Reading Mutations in a Minibinder for an HxlR Family Regulator

The target is a DNA-binding transcriptional regulator of the HxlR family from Methanococcus maripaludis, and the binder is a helical protein of 87 residues. Every structure here is a computer model, and every binding outcome is a prediction drawn from those models.

Target sequence: MLINLLSKKHVKEIMTFLNESGEVHYSMIQKSLKINKGTLSSLLLLLIENEIVEKRKDETDGDEGLIKTFYYLTEYGKDVMGLFELEKALENRDNK

Starting binder sequence: NEEDEELSDEEFKELVEEMEDPLGNTYIDIMEKGAEEVAKSLSDKRLERYLKAARKIRRHYERRGDENAAFMEDLVEKLEEILKIKQ

Here is the predicted structure of the unmutated complex.
């Protein structure tokens, strides 16, 4: 269920970082948010399985090169960010 | 033997900076697609490089009691599984 996913620790942080940054490497996410490797890997996988995040490989360096993978929000993931914006609006509501 | 060599803190930092992305990405690929599929696309040279790096990083974390040691142990086991598949 989407709300359960979005309520997991760090998910909002990860999605917000991707939304602001565009395409980023795994290490950029880990360093910027200071999330341990196991947790970050599990959450990225969960977000990929729910079609919120996608990854794109750049396999340009042959057999000995390092593969670069970029992580980014899908169009669905960008739509989901609207839930966080609505949450913010509700928290800041003012009858005046 | 080379796996028993202790890394200095600077050598460890450099190794992690070099290998963080490929190791993290490979772990996610294995979890998403499974070891059989990754074995088809991960070259023998990359597997050897990644496995050597992962073992050194795991040992460094283990000696310091770092919580990331458990993640690295799981990654090393998965890379060793891929090694068996490729033989």
């Amino acid at each position: 269920m989407l709300i359960n996913l979005l309520s997991k620790k760090h998910v909002k942080e990860i999605m917000t970082f991707l939304n602001e940054s565009g395409e980023v490497h795994y290490s950029m996410i880990q360093k910027s948010l200071k999330i341990n490797k196991g947790t970050l890997s599990s959450l990225l996988l969960l977000l990929i399985e729910n079609e919120i995040v996608e990854k794109r490989k750049d396999e340009t360096d042959g057999d000995e090169g390092l593969i670069k993978t970029f992580y980014y929000l899908t169009e669905y993931g960008k739509d989901v960010m609207g839930l966080f914006e609505l949450e913010k609006a509700l928290e800041n509501r003012d009858n005046k | 033997n080379e796996e028993d060599e202790e890394l200095s803190d600077e050598e460890f930092k450099e190794l992690v900076e070099e290998m963080e992305d490929p190791l993290g990405n490979t772990y996610i690929d294995i979890m998403e697609k499974g070891a059989e599929e990754v074995a088809k696309s991960l070259s023998d040279k990359r597997l050897e490089r990644y496995l050597k790096a992962a073992r050194k990083i795991r040992r460094h974390y283990e000696r310091r009691g770092d919580e990331n040691a458990a993640f690295m142990e799981d990654l090393v086991e998965k890379l060793e599984e891929i090694l068996k598949i490729k033989q």

The site on the target spans helical residues such as Tyr26, Lys37 and Ser41, strand residues such as Lys55, Thr69 and Tyr71, and a loop containing Leu66. Each step mutates the baseline, the best binder so far, which is initially the starting design.

Step 1. Is I28V/Y50W a predicted binding upgrade over the baseline?

Result: No, it is a large predicted downgrade. In the binder's first helix, Ile28 nestles among target Tyr26, Ser41, Leu44 and Tyr71, whereas the smaller valine touches only Lys55. Binder Tyr50 grazes the target loop, and tryptophan finds no lasting partner. Poorer filling at 28 is a plausible cause, though the mutations are not separated.

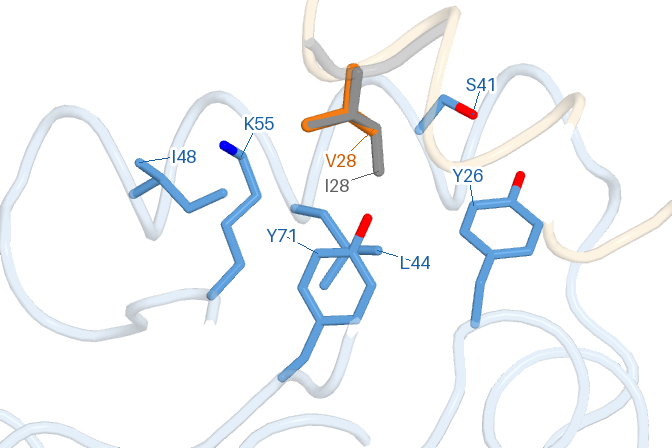
I28V near target Tyr26, Leu44 and Tyr71, with the old side chain gray, the new one orange and target residues blue, as in all close-ups. Dashes in these pictures mark polar contacts in a single prediction; a bond that most other predictions lack is treated as absent in the text.

Step 2. Would E5V/K33E be expected to hurt binding?

Result: Yes, it is predicted to hurt badly, and no reliable complex emerges. Binder Glu5 lies in a loop without steady target contact. Binder Lys33 sits near target Lys55 and Lys57, so reversing its charge looks attractive on paper. The contacts do not explain the loss.

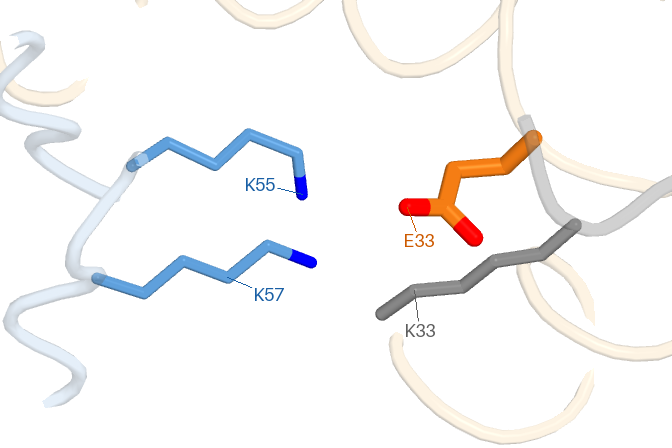
K33E beside target Lys55 and Lys57.

Step 3. Should I28Q/N68Y be considered a predicted gain-of-binding variant?

Result: No, it loses heavily in predicted binding, with no dependable placement. Glutamine brings a polar amide to the binder's largely hydrophobic contact at 28. In its fourth helix, tyrosine replaces Asn68, which hydrogen-bonds to the backbone of target Lys37. Either change could be responsible.

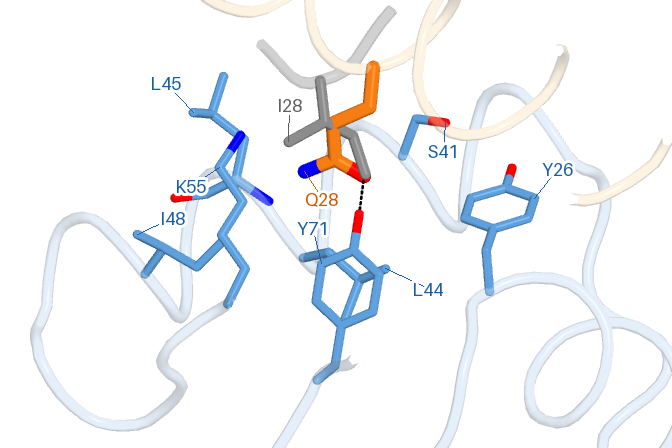
I28Q among target Tyr26, Ser41, Leu44 and Tyr71.

Step 4. How should E32L rank against the baseline in predicted binding?

Result: Far below it, and the model cannot settle on a complex. Binder Glu32, in the first helix, forms a salt bridge with target Lys55. Leucine cannot pair with that charge, which suggests the acid matters here.

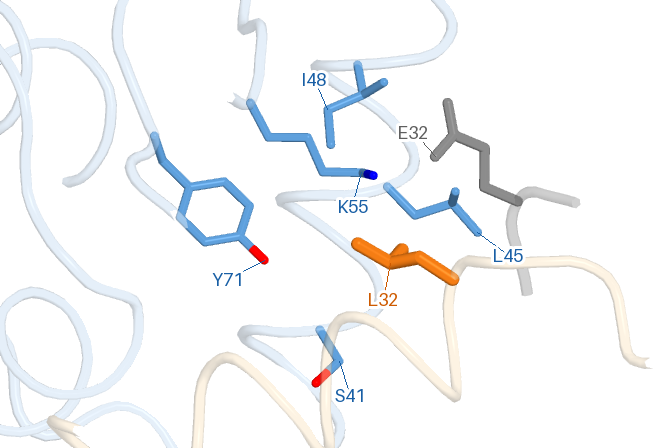
E32L near target Leu45, Ile48 and Lys55.

Step 5. Is E20R/R49K an upgrade in modeled binding?

Result: No, it is a steep modeled downgrade, leaving the arrangement uncertain. Binder Glu20 forms a salt bridge with target Lys37, which arginine would be expected to repel. Lysine at binder position 49 keeps the charge but may fit target Leu66 less well than arginine does.

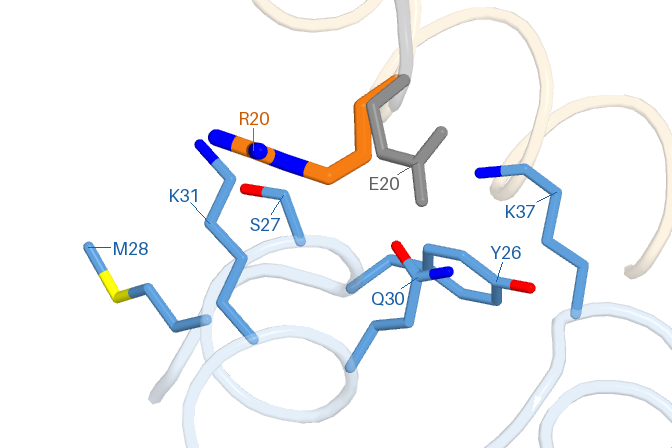
E20R near target Ser27, Lys31 and Lys37.

Step 6. Would E32D hurt predicted binding?

Result: Yes, it is predicted to hurt. The binder's aspartate keeps the salt bridge to target Lys55, and binder Glu67 gains a hydrogen bond to target Asn36, so the contacts give no clear reason. Glutamate's extra reach may allow better geometry.

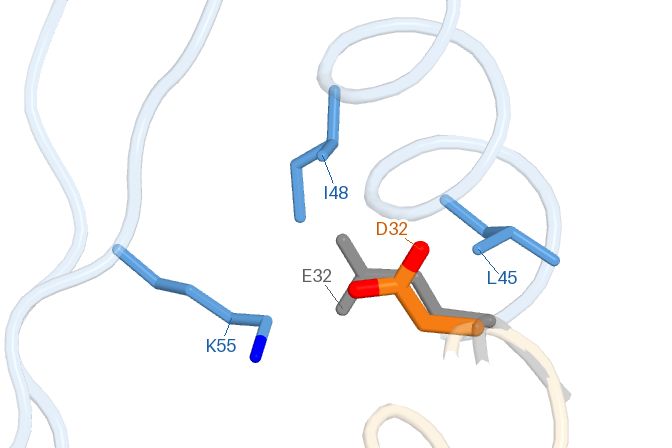
E32D near target Leu45, Ile48 and Lys55.

Step 7. Does E20Y/D21E count as a predicted gain of binding?

Result: No, it is predicted to lose binding. The binder's Tyr20 rests against target Lys37 without a salt bridge. Its Glu21 keeps the hydrogen bonds Asp21 makes to target Ser27 but loses the one to the Tyr26 backbone. Contacts also come and go elsewhere, so the cause is hard to isolate.

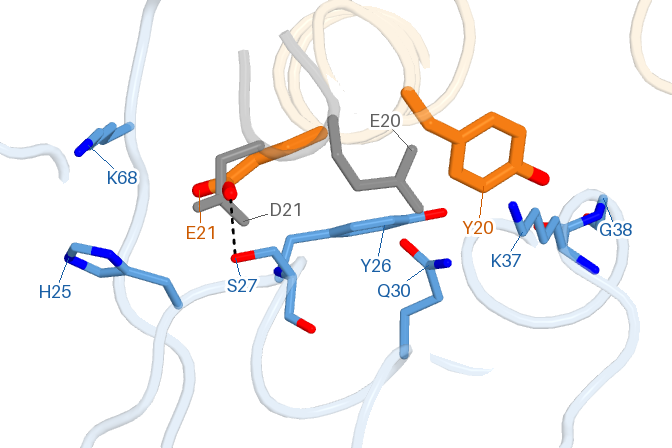
E20Y and D21E near target Tyr26, Ser27 and Lys37.

Step 8. Where should D21S/N25L rank in computed binding?

Result: Far below the baseline, without a trustworthy complex. Serine shortens and neutralizes binder Asp21, which grips the target backbone at Tyr26 and Ser27. Leucine cannot make the hydrogen bonds that binder Asn25 forms with target Thr69 and Tyr71. Both changes probably strip away polar anchoring.

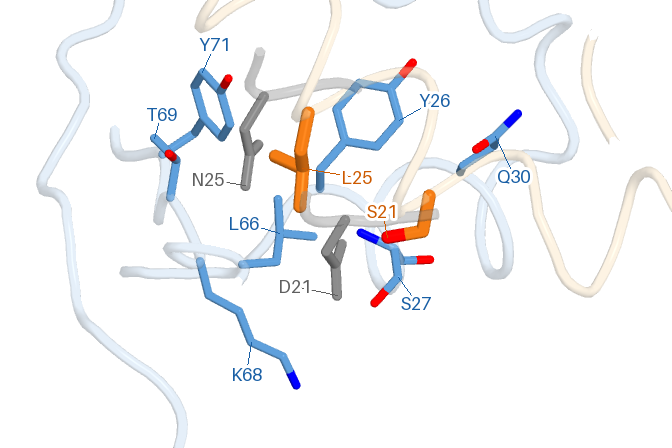
D21S and N25L near target Ser27, Thr69 and Tyr71.

Step 9. Is E20G/E32Q predicted to be a binding upgrade?

Result: No, it is a major predicted downgrade, and the binder's position is unresolved. The mutations remove the binder acids that pair with target Lys37 and Lys55. Glycine may also loosen the first helix.

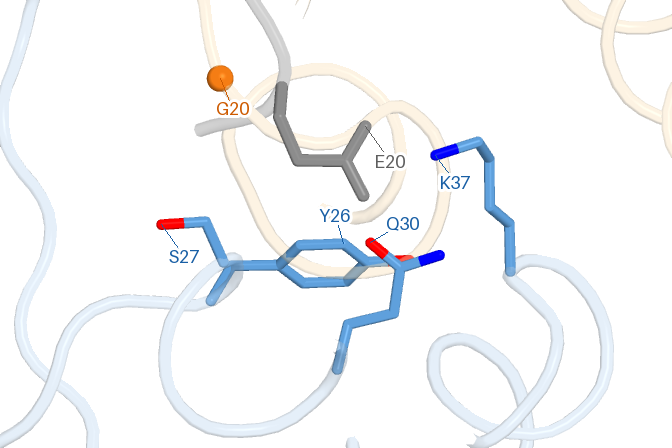
E20G near target Tyr26, Ser27 and Lys37.

Step 10. Would E20W/Y27K be expected to weaken binding?

Result: Yes, a severe loss is predicted, with no convincing complex. Tryptophan replaces the binder's acidic partner for target Lys37. Lysine replaces binder Tyr27, which leans on target Ser41. Shifting toward positive charge may suit this lysine-rich surface poorly.

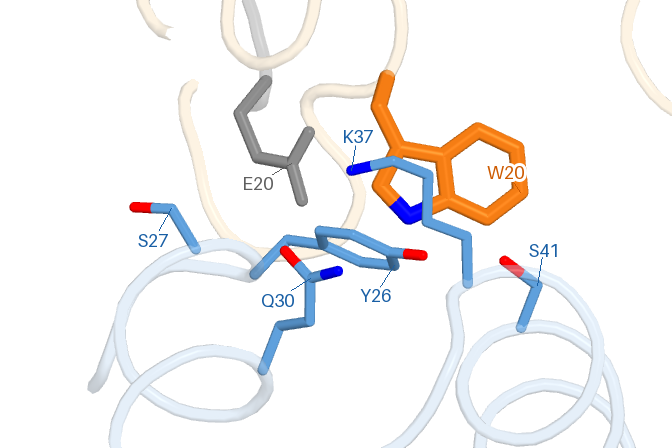
E20W near target Tyr26, Ser27 and Lys37.

Step 11. Should R46N be considered a gain in modeled binding?

Result: No, modeled binding is about neutral, so the baseline stays. Arg46, in the binder's third helix, hydrogen-bonds to the backbone of target Gly65 and lies against Ile67. The shorter asparagine only brushes that loop, while binder Tyr50 gains contact with target Leu66, perhaps compensating.

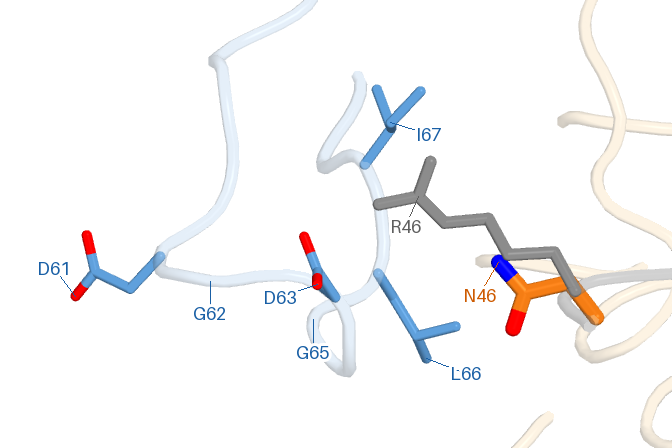
R46N beside target Gly65, Leu66 and Ile67.

Step 12. How should N25D/E62Q rank against the baseline in predicted binding?

Result: Far above it, and this becomes the new baseline. Binder Asp25 keeps asparagine's hydrogen bonds to target Thr69 and Tyr71, adds one to the Thr69 backbone and sits closely against Tyr71. A carboxylate is a strong acceptor and may also suit the nearby target lysines. Binder position 62 has no steady target contact before or after, so N25D is the likelier cause, though it is never tested alone.

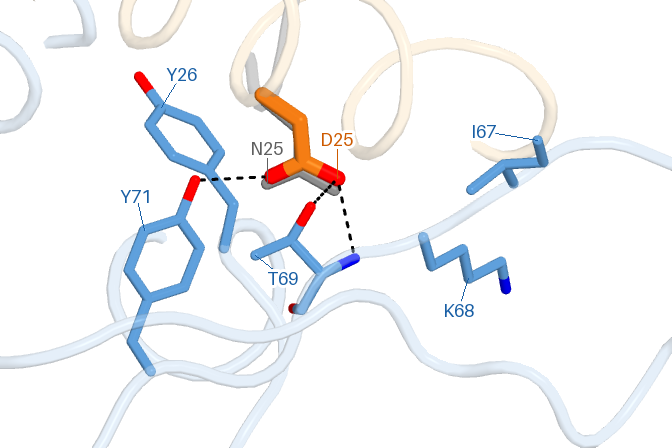
N25D beside target Lys68, Thr69 and Tyr71.

Step 13. Is E20F/I28Q an upgrade in predicted binding?

Result: No, it is a large predicted downgrade, with no reliable docked arrangement. Phenylalanine cannot keep the salt bridges that binder Glu20 now makes with target Lys31 and Lys37. Glutamine again puts a polar group where binder Ile28 meets target Tyr26, Leu44 and Tyr71.

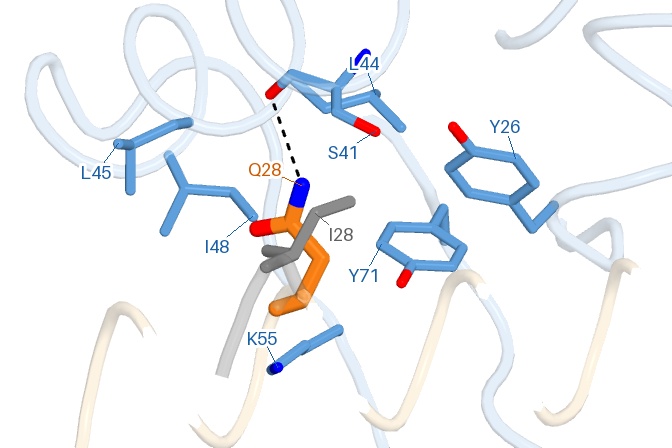
I28Q among target Tyr26, Ser41, Leu44 and Tyr71.

Step 14. Would Y27N/D29E hurt modeled binding?

Result: No, likely no real effect is predicted, and neither mutation is kept. Binder Asn27 hydrogen-bonds to target Ser41, replacing the tyrosine's surface contact, while Glu29 loses aspartate's salt bridge to target Lys55. Binder Met31 gains contact with target Ser41 and Leu45, and binder Glu20 parts from target Lys37. These changes may cancel out.

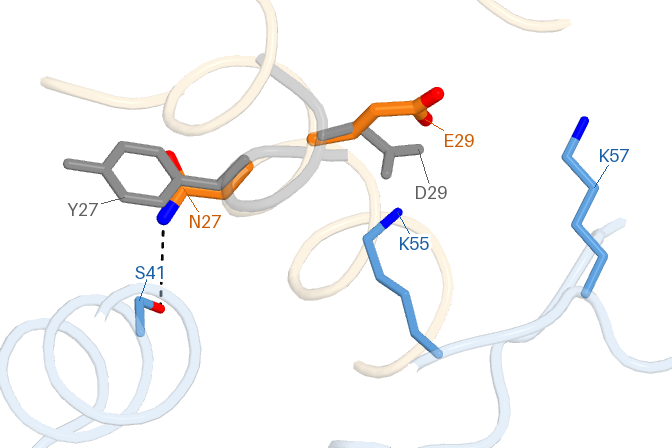
Y27N and D29E near target Ser41, Lys55 and Lys57.

Step 15. Is E14A a predicted gain-of-binding variant?

Result: No, predicted binding is essentially unchanged, and the baseline stands. Position 14 lies in the binder's first helix, but neither glutamate nor alanine steadily touches the target.

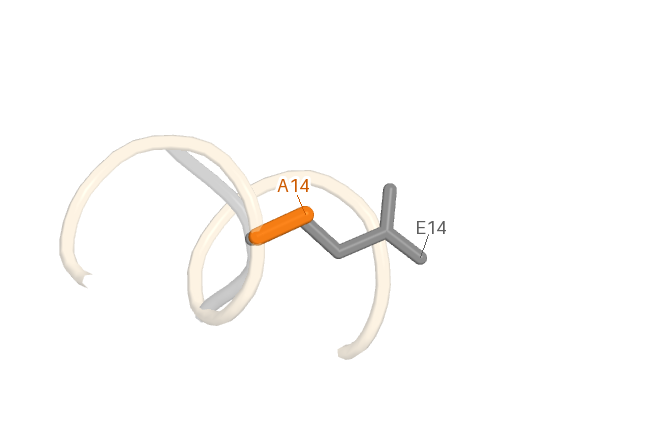
E14A, with no target residue close enough to be drawn.

Step 16. Where should R49S/F71K rank in computed binding?

Result: Far below the baseline. Serine loses the contact that binder Arg49 makes with target Leu66. In the binder's fourth helix, Phe71 covers target Lys37 and Gly38, whereas lysine touches only Gly38 and brings positive charge near Lys37. Lost packing at either position could contribute.

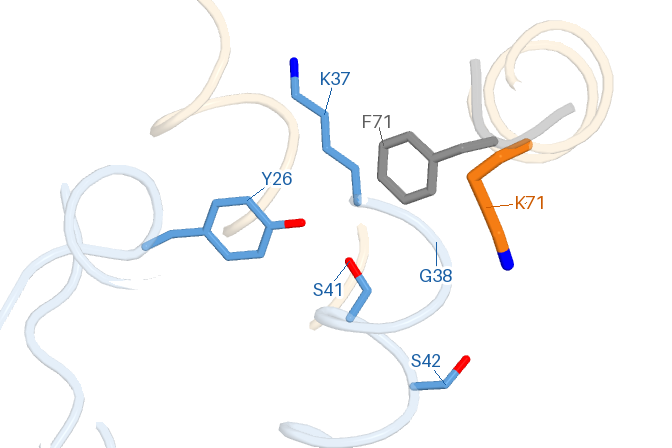
F71K near target Lys37, Gly38 and Ser41.

Step 17. Is R46K an upgrade in modeled binding?

Result: No, it is a sideways move in the prediction and is not kept. The binder's lysine only skims target Gly65, giving up arginine's backbone hydrogen bond and its contact with Ile67. Together with R46N, this suggests those contacts are dispensable.

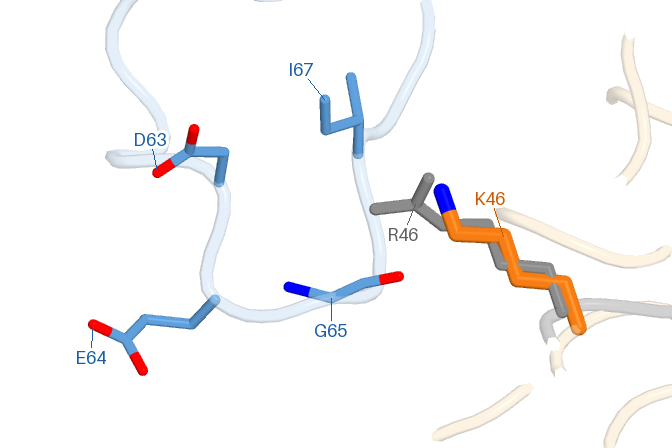
R46K beside target Asp63, Gly65 and Ile67.

Step 18. Would G24P be expected to hurt binding?

Result: No, it is actually predicted to help, and it becomes the baseline. Binder Gly24 hardly reaches target Tyr26, while the proline ring sits against it. Binder Glu18, Ile28 and Met31 gain contact with target Leu66, Lys55 and Leu45, respectively, although salt bridges to target Lys37 and Lys68 are lost. Proline often disrupts helices, but here it may fill a gap and stiffen the backbone in a useful shape.

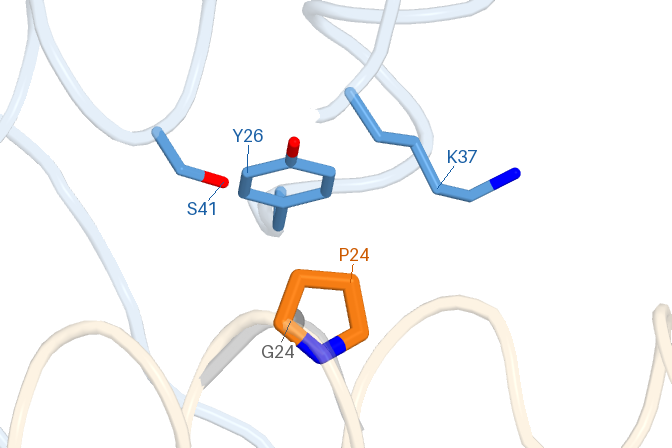
G24P near target Tyr26, Lys37 and Ser41.

The best design overall carries G24P/N25D/E62Q. It is predicted to bind far better than the starting design, and its interface is modeled with confidence.

Final binder sequence: NEEDEELSDEEFKELVEEMEDPLPDTYIDIMEKGAEEVAKSLSDKRLERYLKAARKIRRHYQRRGDENAAFMEDLVEKLEEILKIKQ

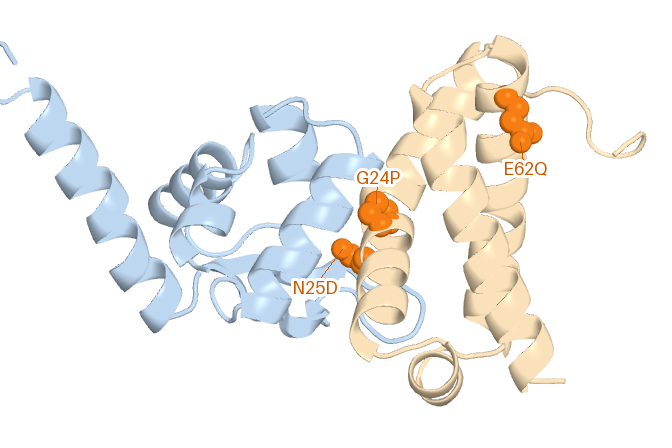
The whole final complex, with the target pale blue, the binder pale orange and side chains that differ from the start as orange spheres.

For this target, the predictions favor a binder whose first helix combines snug nonpolar contacts with well-placed acids. They favor proline at 24 against target Tyr26, and glutamate at 32 facing target Lys55, where even aspartate falls short. With less certainty, because the evidence comes from paired mutations, they favor Asp25 for target Thr69 and Tyr71, Asp21 for the backbone at Tyr26 and Ser27, Glu20 near target Lys31 and Lys37, and Ile28 among target Tyr26, Leu44 and Tyr71. Binder Arg49 and Phe71 also appear worth keeping, against target Leu66 and Lys37 respectively.

Binder positions 14 and 46 tolerate the replacements tried, as does the pair Y27N/D29E. The predictions argue against removing the acids at 20 and 32, shrinking position 28 or making it polar, and adding positive charge near the target's lysines.